Nanobody variants against a Micromonospora DUF6966 protein

The target was a DUF6966 domain-containing protein from Micromonospora: MADAADPLFDHRLRELASALEELAHLLLNNGAQDWSTWVERILSDLKRYDAGTLDRLLGAYRGMGSFNDLVVGSWSPGPTPTGVREANDRLAALRERCYTLASYLRGELRRP

The starting binder was a nanobody (VHH): EVQLVESGGGLVQAGGSLRLSCVASGITIDDDLVAWYRQPPGNERDWVATILGRSTMYADSVKGRFTVSRDNAKNTLYLQMNSLEPEDTATYYCWDYDEEIWGQGTLVTVSS

In silico complex, binder last:
């Protein structure tokens, strides 16, 4: 990232990476393997400071049927209803945290 | 070099069927988050369906009538549209969230 001297930026970047890692594990553990793999790719690109990674992540929150609408616990056997609620509550929290961190970081990269 | 090209649109009677194709070149889309959108005349683009791996989501207005699928060997995304209605008239686009590219669109006209 271009602003390596900003300790808050670096801290937020590490927080985003950690949240994405937890998100990928949550998705995988709850049967959303395709989404977990997708998140792992975002995480990998972020760790390599790939240009456009924040835009790609935030782009997935746009519109209906996007990442923002994802729920886990399909109609097949899986976690109990309580476990499904807990997983989806955590999914929503992680998704919001990733959005907030990514928005902050992109805003800092675009600042004059 | 990186392109999405939609095809398969045309004029069809209400109640009919069409299959749209979105062929990717210069990239492999088999693990990408990819969607179909449509733009009715004089309106904004509306989300239709999303696919990631084997995971799919559909707009309520097309559930049970449309099916999104993928043929990885042909690097092609499909949209099978059944029981078409005049309200389905639109230019249909595919969108790759990972590459952030649109295709050029294919026009579907459903007549009464």
């Amino acid at each position: 990232m271009a602003d390596a001297a900003d300790p808050l930026f670096d801290h937020r970047l590490r927080e985003l990476a950690s949240a994405l890692e937890e998100l990928a594990h949550l998705l995988l553990n709850n049967g959303a393997q395709d989404w977990s793999t997708w998140v792992e790719r975002i995480l990998s690109d972020l760790k390599r400071y790939d240009a456009g990674t924040l835009d790609r992540l935030l782009g997935a929150y746009r519109g209906m049927g996007s990442f923002n609408d994802l729920v886990v616990g399909s109609w097949s056997p899986g976690p109990t209803p309580t476990g499904v609620r807990e997983a989806n509550d955590r999914l929503a929290a992680l998704r919001e945290r990733c959005y907030t961190l990514a928005s902050y970081l992109r805003g800092e990269l675009r600042r004059p | 070099e990186v392109q999405l090209v939609e095809s398969g649109g045309g004029l069809v009677q209400a109640g009919g069927s069409l299959r749209l194709s979105c062929v990717a070149s210069g990239i492999t889309i088999d693990d990408d988050l990819v969607a179909w959108y449509r733009q009715p005349p004089g309106n904004e683009r509306d989300w239709v369906a999303t696919i990631l791996g084997r995971s799919t989501m559909y707009a309520d207005s097309v559930k049970g009538r449309f099916t999104v699928s993928r043929d990885n060997a042909k690097n092609t995304l499909y949209l099978q549209m059944n029981s078409l209605e005049p309200e389905d008239t639109a230019t249909y686009y595919c969108w790759d969230y990972d590459e952030e590219i649109w295709g050029q669109g294919t026009l579907v006209t459903v007549s009464s």

The site on the target had two parts. Its helices presented the aromatic rings of Trp35 and Trp38, the small Gly59 and Ala60, and the charged Asp34, Arg41 and Arg56. A loop running from Arg62 to Ser66 offered backbone groups for hydrogen bonding. The starting nanobody met this surface with its three complementarity-determining regions (CDRs) and with Trp47 of its framework. Residues are numbered sequentially along each chain, without an antibody numbering scheme.

Every structure here was computed, and every binding outcome was predicted from a modeled interface rather than measured. Each trial made one replacement in the current lead, the best design up to that point, and was judged against it.

1. The replacement p.Ser55Ile changed a CDR2 serine that hydrogen-bonded to target Asp34. Predicted binding was greatly reduced, and the starting design remained the current lead. The variant could not be placed reliably on the target, so its contacts were unknown. Isoleucine has no hydroxyl and is larger than serine, so it may have both removed a polar bond and crowded the site.

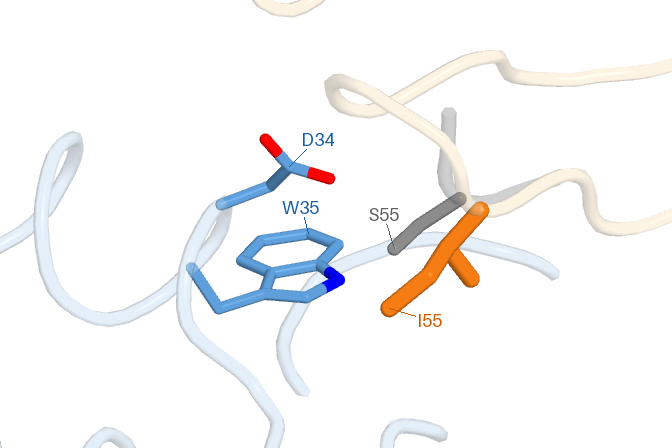
The p.Ser55Ile variant is laid onto the earlier design's pose, with the old side chain in gray, the new one in orange, and target Asp34 and Trp35 in blue. Dashes in these pictures mark polar contacts in a single prediction; a bond that most other predictions lack is treated as absent in the text.

2. In CDR1, p.Leu33Arg exchanged a leucine that rested against target Trp35. This was computed to be strongly unfavorable, and leucine stayed. Modeling gave no dependable arrangement of the complex. A plausible reading is that the long, charged arginine was costly to bury where a compact hydrocarbon had covered the indole ring.

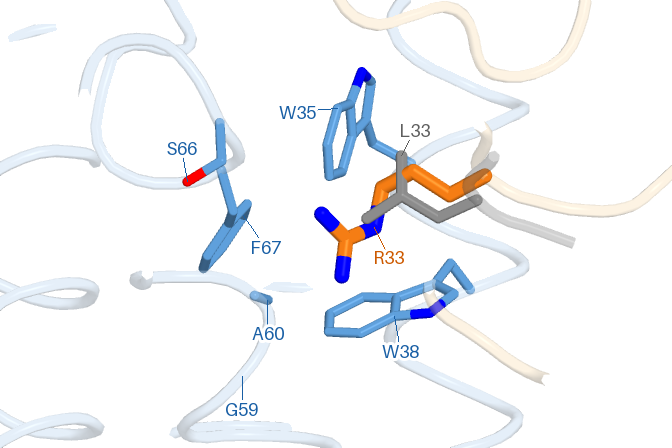
The site of p.Leu33Arg is shown with target Trp35, Trp38, Ala60 and Phe67.

3. The side chain altered by p.Thr50Leu, in CDR2, had formed a hydrogen bond to the backbone of target Gly65. The replacement was predicted to diminish binding and was dropped. The bound geometry was uncertain, but a leucine side chain cannot make that bond, and the binder probably lost one of its holds on the target loop.

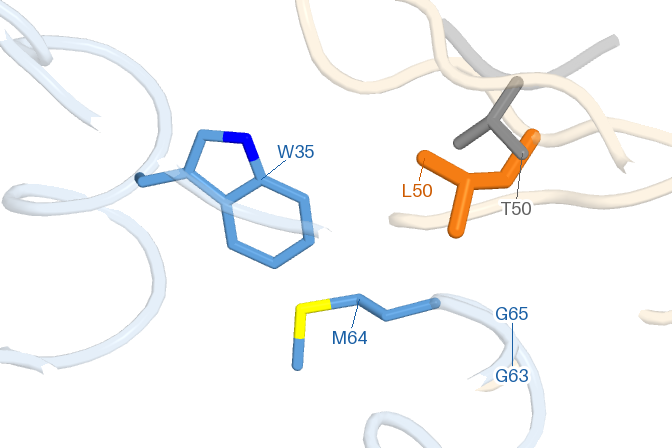
Target Trp35, Gly63, Met64 and Gly65 are drawn around p.Thr50Leu.

4. With p.Asp98Glu, a CDR3 aspartate that hydrogen-bonded to target Trp38 grew by one methylene group. Predicted binding was greatly improved, and the variant became the current lead. Glu98 kept the bond and also lay against target Arg56. Elsewhere, binder Leu33 reached target Ala60, framework Tyr37 bonded to the backbone of target Met64, and binder Ser55 switched its hydrogen bond from target Asp34 to Trp35. The extra reach may have let the whole nanobody settle more closely while preserving the bond to the tryptophan.

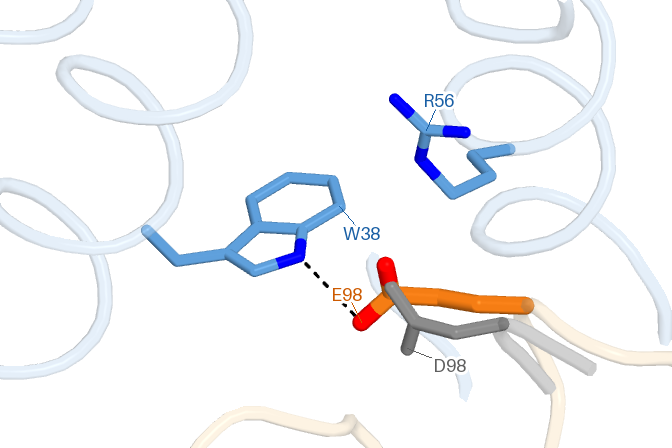
For p.Asp98Glu, the old binder is laid onto the new pose beside target Trp38 and Arg56.

5. Next door in CDR3, p.Tyr97Leu replaced a tyrosine that touched target Ser66 and hydrogen-bonded to the backbone of target Met64. It was predicted to diminish binding sharply, so the current lead stood. No trustworthy model of the complex emerged. Leucine offers neither a flat ring nor a hydroxyl, and either loss could have loosened the grip on the target loop.

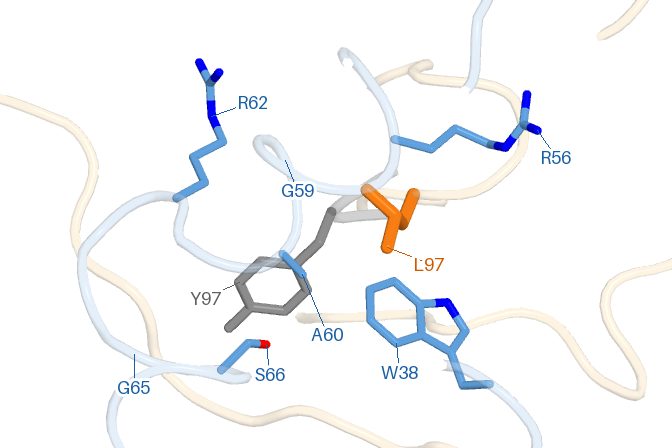
The view of p.Tyr97Leu includes target Gly59, Ala60, Arg62, Gly65 and Ser66.

6. The replacement p.Tyr97Phe removed only the hydroxyl from the same tyrosine, the partner of target Met64 and Ser66. It was computed to be unfavorable and was not kept. Phe97 contacted target Ala60 and Ser66 but made no backbone bond. Binder Met57 also left target Trp35, and binder Ser55 moved its bond back to target Asp34. Since the penalty was milder than with leucine, both ring and hydroxyl appeared to contribute.

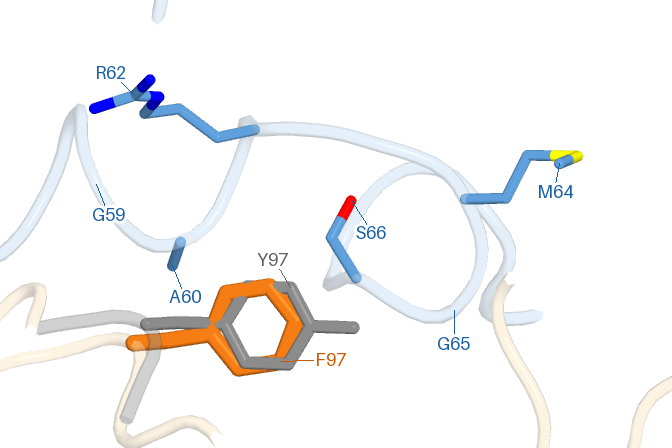
Target Ala60, Met64, Gly65 and Ser66 accompany p.Tyr97Phe in this close-up.

7. In CDR2, p.Arg54His altered a residue linked to target Asp34 by a backbone hydrogen bond. Predicted binding was essentially unchanged, and the current lead kept its arginine. His54 made the same bond, while binder Ser55 traded target Trp35 for Asp34. A main-chain interaction can survive a change of side chain, which likely explained the tolerance.

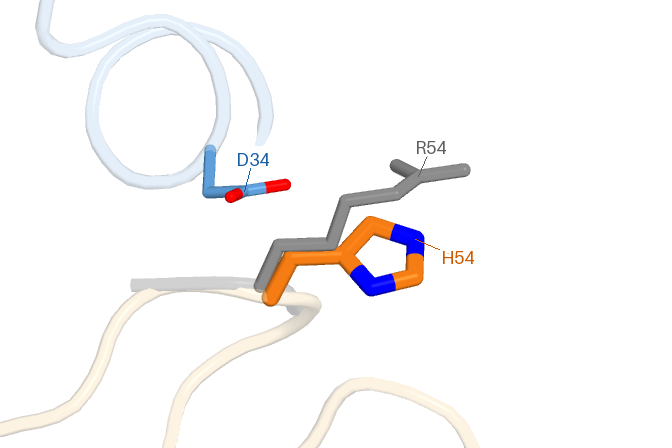
The replacement p.Arg54His is shown beside target Asp34.

8. With p.Leu33Val, the CDR1 leucine that now lay against target Trp35 and Ala60 was shortened. The change was computed to be about neutral and was not carried forward. Val33 touched target Trp35 and Trp38 but no longer Ala60. One nonpolar contact seemed to have been exchanged for another of similar worth.

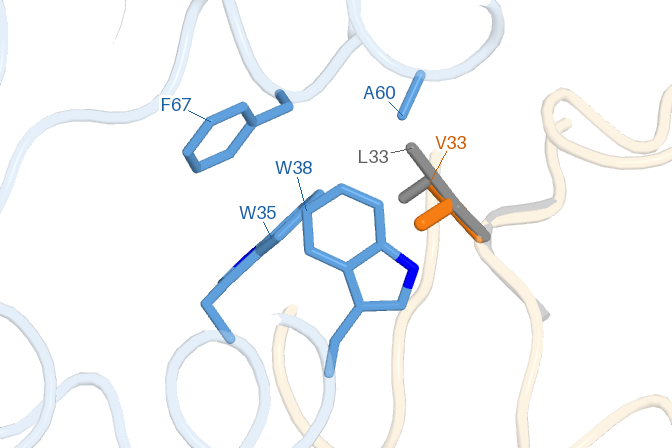
Target Trp35, Trp38, Ala60 and Phe67 frame p.Leu33Val.

9. The replacement p.Ser55Arg acted on the CDR2 serine, which in the current lead hydrogen-bonded to target Trp35. Predicted binding was much reduced, and serine was retained. The variant had no well-defined position on the target. Nonpolar isoleucine and charged arginine had both fared badly here, which suggested that the position had room only for something small.

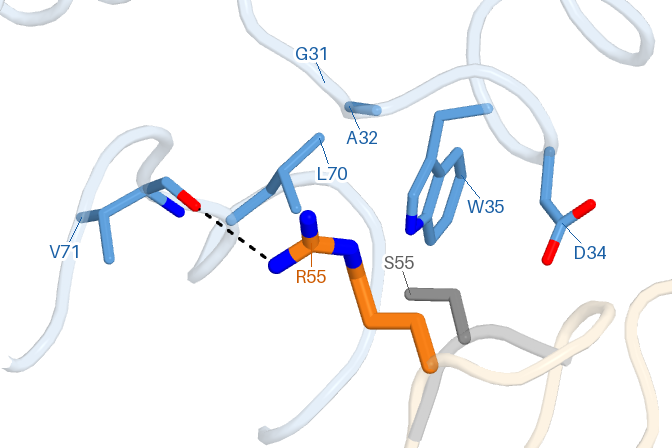
The surroundings of p.Ser55Arg include target Asp34, Trp35, Leu70 and Val71.

10. In CDR3, p.Tyr97Gln put a flexible amide in place of the phenol that met target Ser66 and the backbone of target Met64. This was computed to be highly unfavorable, leaving the current lead as it was. The model was too uncertain for contacts to be assigned. Glutamine can form hydrogen bonds, so polarity alone appeared insufficient without the reach and rigid surface of the ring.

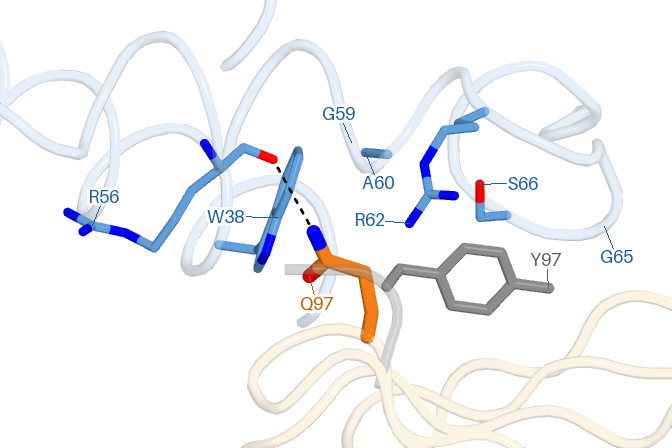
The close-up of p.Tyr97Gln shows target Trp38, Arg56, Arg62, Gly65 and Ser66.

11. The replacement p.Leu33Ile moved the branch point of the CDR1 side chain that contacted target Trp35 and Ala60. It was predicted to boost binding and joined Glu98 in the current lead. Ile33 touched target Trp35, Trp38 and Ala60 together. Isoleucine branches at the beta carbon like valine but is as large as leucine, which probably allowed it to combine the contacts of both.

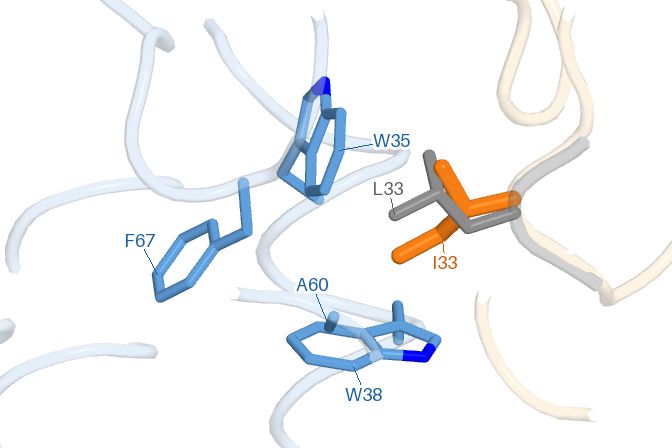
Target Trp35, Trp38, Ala60 and Phe67 are displayed with p.Leu33Ile.

12. With p.Glu98Gln, the charge was removed from a CDR3 glutamate that by now hydrogen-bonded to target Trp38, leaned on target Trp38 and Arg56, and formed a salt bridge with target Arg41. Predicted binding stayed about level, and glutamate was kept. Gln98 held only the contact with target Arg56. However, binder Asp31 gained a salt bridge to target Arg41, and binder Glu100 settled against target Arg62, which may have offset the losses.

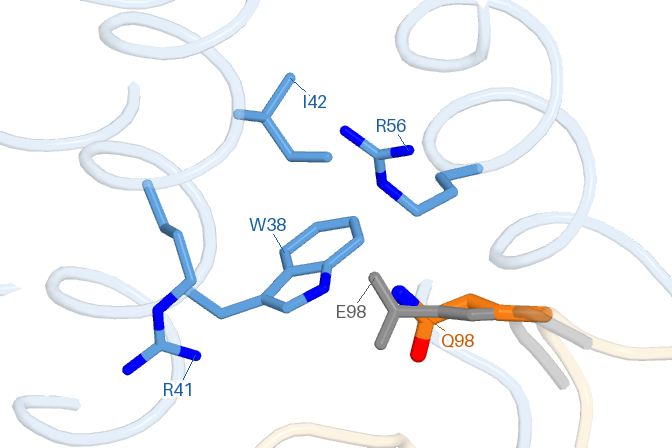
The replacement p.Glu98Gln appears with target Trp38, Arg41, Ile42 and Arg56.

13. Further along CDR3, p.Glu100Phe replaced a glutamate that only grazed target Gly59 and Arg62. Predicted binding was reduced, and the variant was set aside. Phe100 lay against target Asp55 and Gly59, but binder Ile33 lost target Ala60, and binder Glu98 no longer packed against target Trp38. The ring seemed to have gained contact at the rim by disturbing more central interactions.

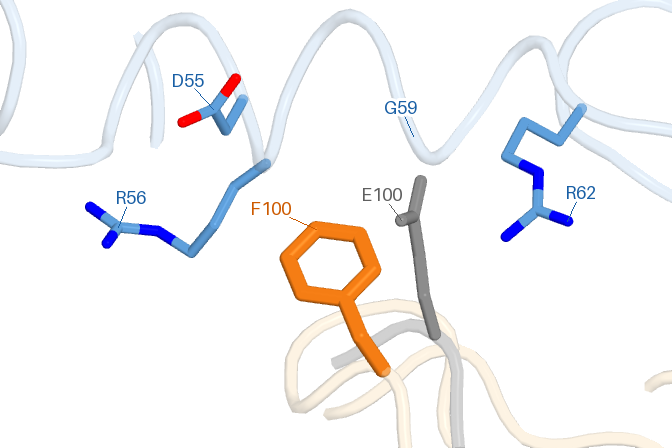
Target Asp55, Arg56, Gly59 and Arg62 are drawn near p.Glu100Phe.

14. The replacement p.Gly53Tyr added a large side chain at a CDR2 position that made only slight contact with target Asp34. It was computed to make little difference and was not adopted. Tyr53 rested on target Asp34 and Thr37. Binder Ser55 gave up target Trp35 for side-chain and backbone bonds to Asp34, while binder Leu52 lost its contact with that aspartate. Gains and losses apparently balanced.

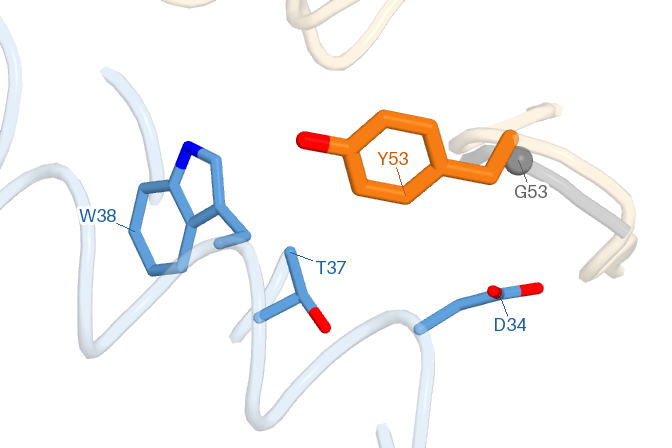
The view of p.Gly53Tyr includes target Asp34, Thr37 and Trp38.

15. In CDR3, p.Glu99Arg reversed the charge of a residue that had no consistent contact with the target. The replacement was computed to be favorable and entered the current lead. Arg99 sat near the similarly charged target Arg56, and binder Glu98 lost its salt bridge to target Arg41. Both would ordinarily count against a design, so the contacts did not explain this result.

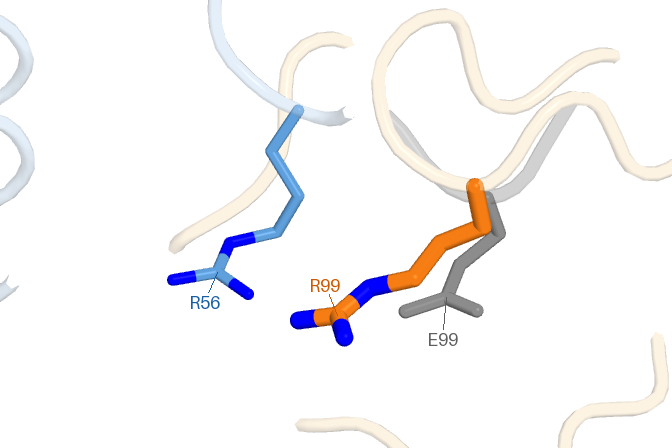
The replacement p.Glu99Arg is shown with target Arg56.

16. With p.Thr50Ser, a methyl group was taken from the CDR2 threonine that touched target Gly65 and bonded to its backbone. This was predicted to diminish binding, and threonine stayed. Ser50 kept both interactions and binder Met57 gained contact with target Asp69, but binder Tyr97 lost a hydrogen bond to the backbone of target Gly65. Taken with the leucine result, this suggested that threonine supplied both a bonding hydroxyl and a shape that helped to align its neighbors.

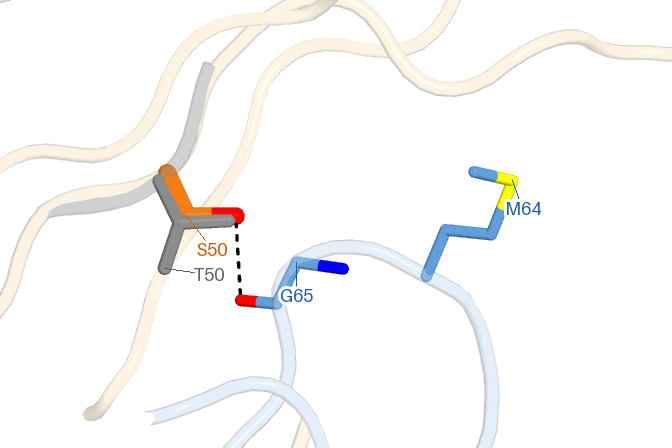
Target Met64 and Gly65 lie beside p.Thr50Ser.

17. The replacement p.Tyr97Thr shortened the CDR3 residue that, in the current lead, lay along target Arg62, Gly65 and Ser66 and bonded to the backbone of target Met64 and Gly65. Predicted binding was severely reduced, and tyrosine was retained. Thr97 merely brushed target Gly59 and Ala60. Binder Tyr37 also lost its bond to target Met64, and binder Glu98 parted from target Arg56. A hydroxyl on so short a side chain probably could not reach the loop.

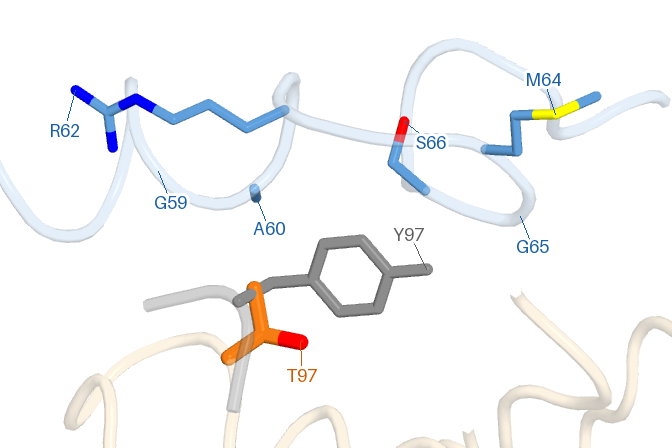
The site of p.Tyr97Thr is shown with target Gly59, Ala60, Arg62, Met64, Gly65 and Ser66.

The best design overall carried p.Leu33Ile/p.Asp98Glu/p.Glu99Arg, and its predicted binding was greatly improved over the start, with a confidently modeled interface. Its sequence was: EVQLVESGGGLVQAGGSLRLSCVASGITIDDDIVAWYRQPPGNERDWVATILGRSTMYADSVKGRFTVSRDNAKNTLYLQMNSLEPEDTATYYCWDYEREIWGQGTLVTVSS

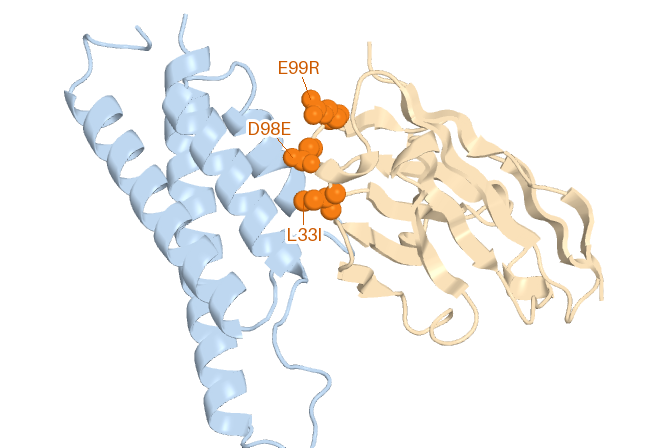
The whole final complex is shown with the target in pale blue, the binder in pale orange, and the side chains that differ from the start as orange spheres.

The predictions favored a binder that held the target loop by its backbone while covering the two helical tryptophans. At the loop, binder Tyr97, Thr50 and Tyr37 supplied hydrogen bonds to target Met64 and Gly65, with binder Trp47 and Met57 packed alongside. Tyrosine was preferred at binder position 97 over every alternative tried, and threonine at position 50 over both leucine and serine.

On the helices, the predictions favored a branched nonpolar side chain at binder position 33, isoleucine above all, which shared target Trp35 and Trp38 with binder Leu52. At binder position 98, length appeared to matter more than charge, since glutamate far outdid aspartate and glutamine did about as well as glutamate. A small serine suited position 55, and arginine was preferred to glutamate at position 99 for no evident structural reason. Binder positions 53 and 54 each tolerated the one replacement tried.

By these predictions, the changes to avoid in the binder were arginine at position 33, bulk at position 55, and loss of the ring or hydroxyl at position 97. Phenylalanine at position 100 was also disfavored, a reminder that a new contact at the edge of an interface has to be weighed against what is lost at its center.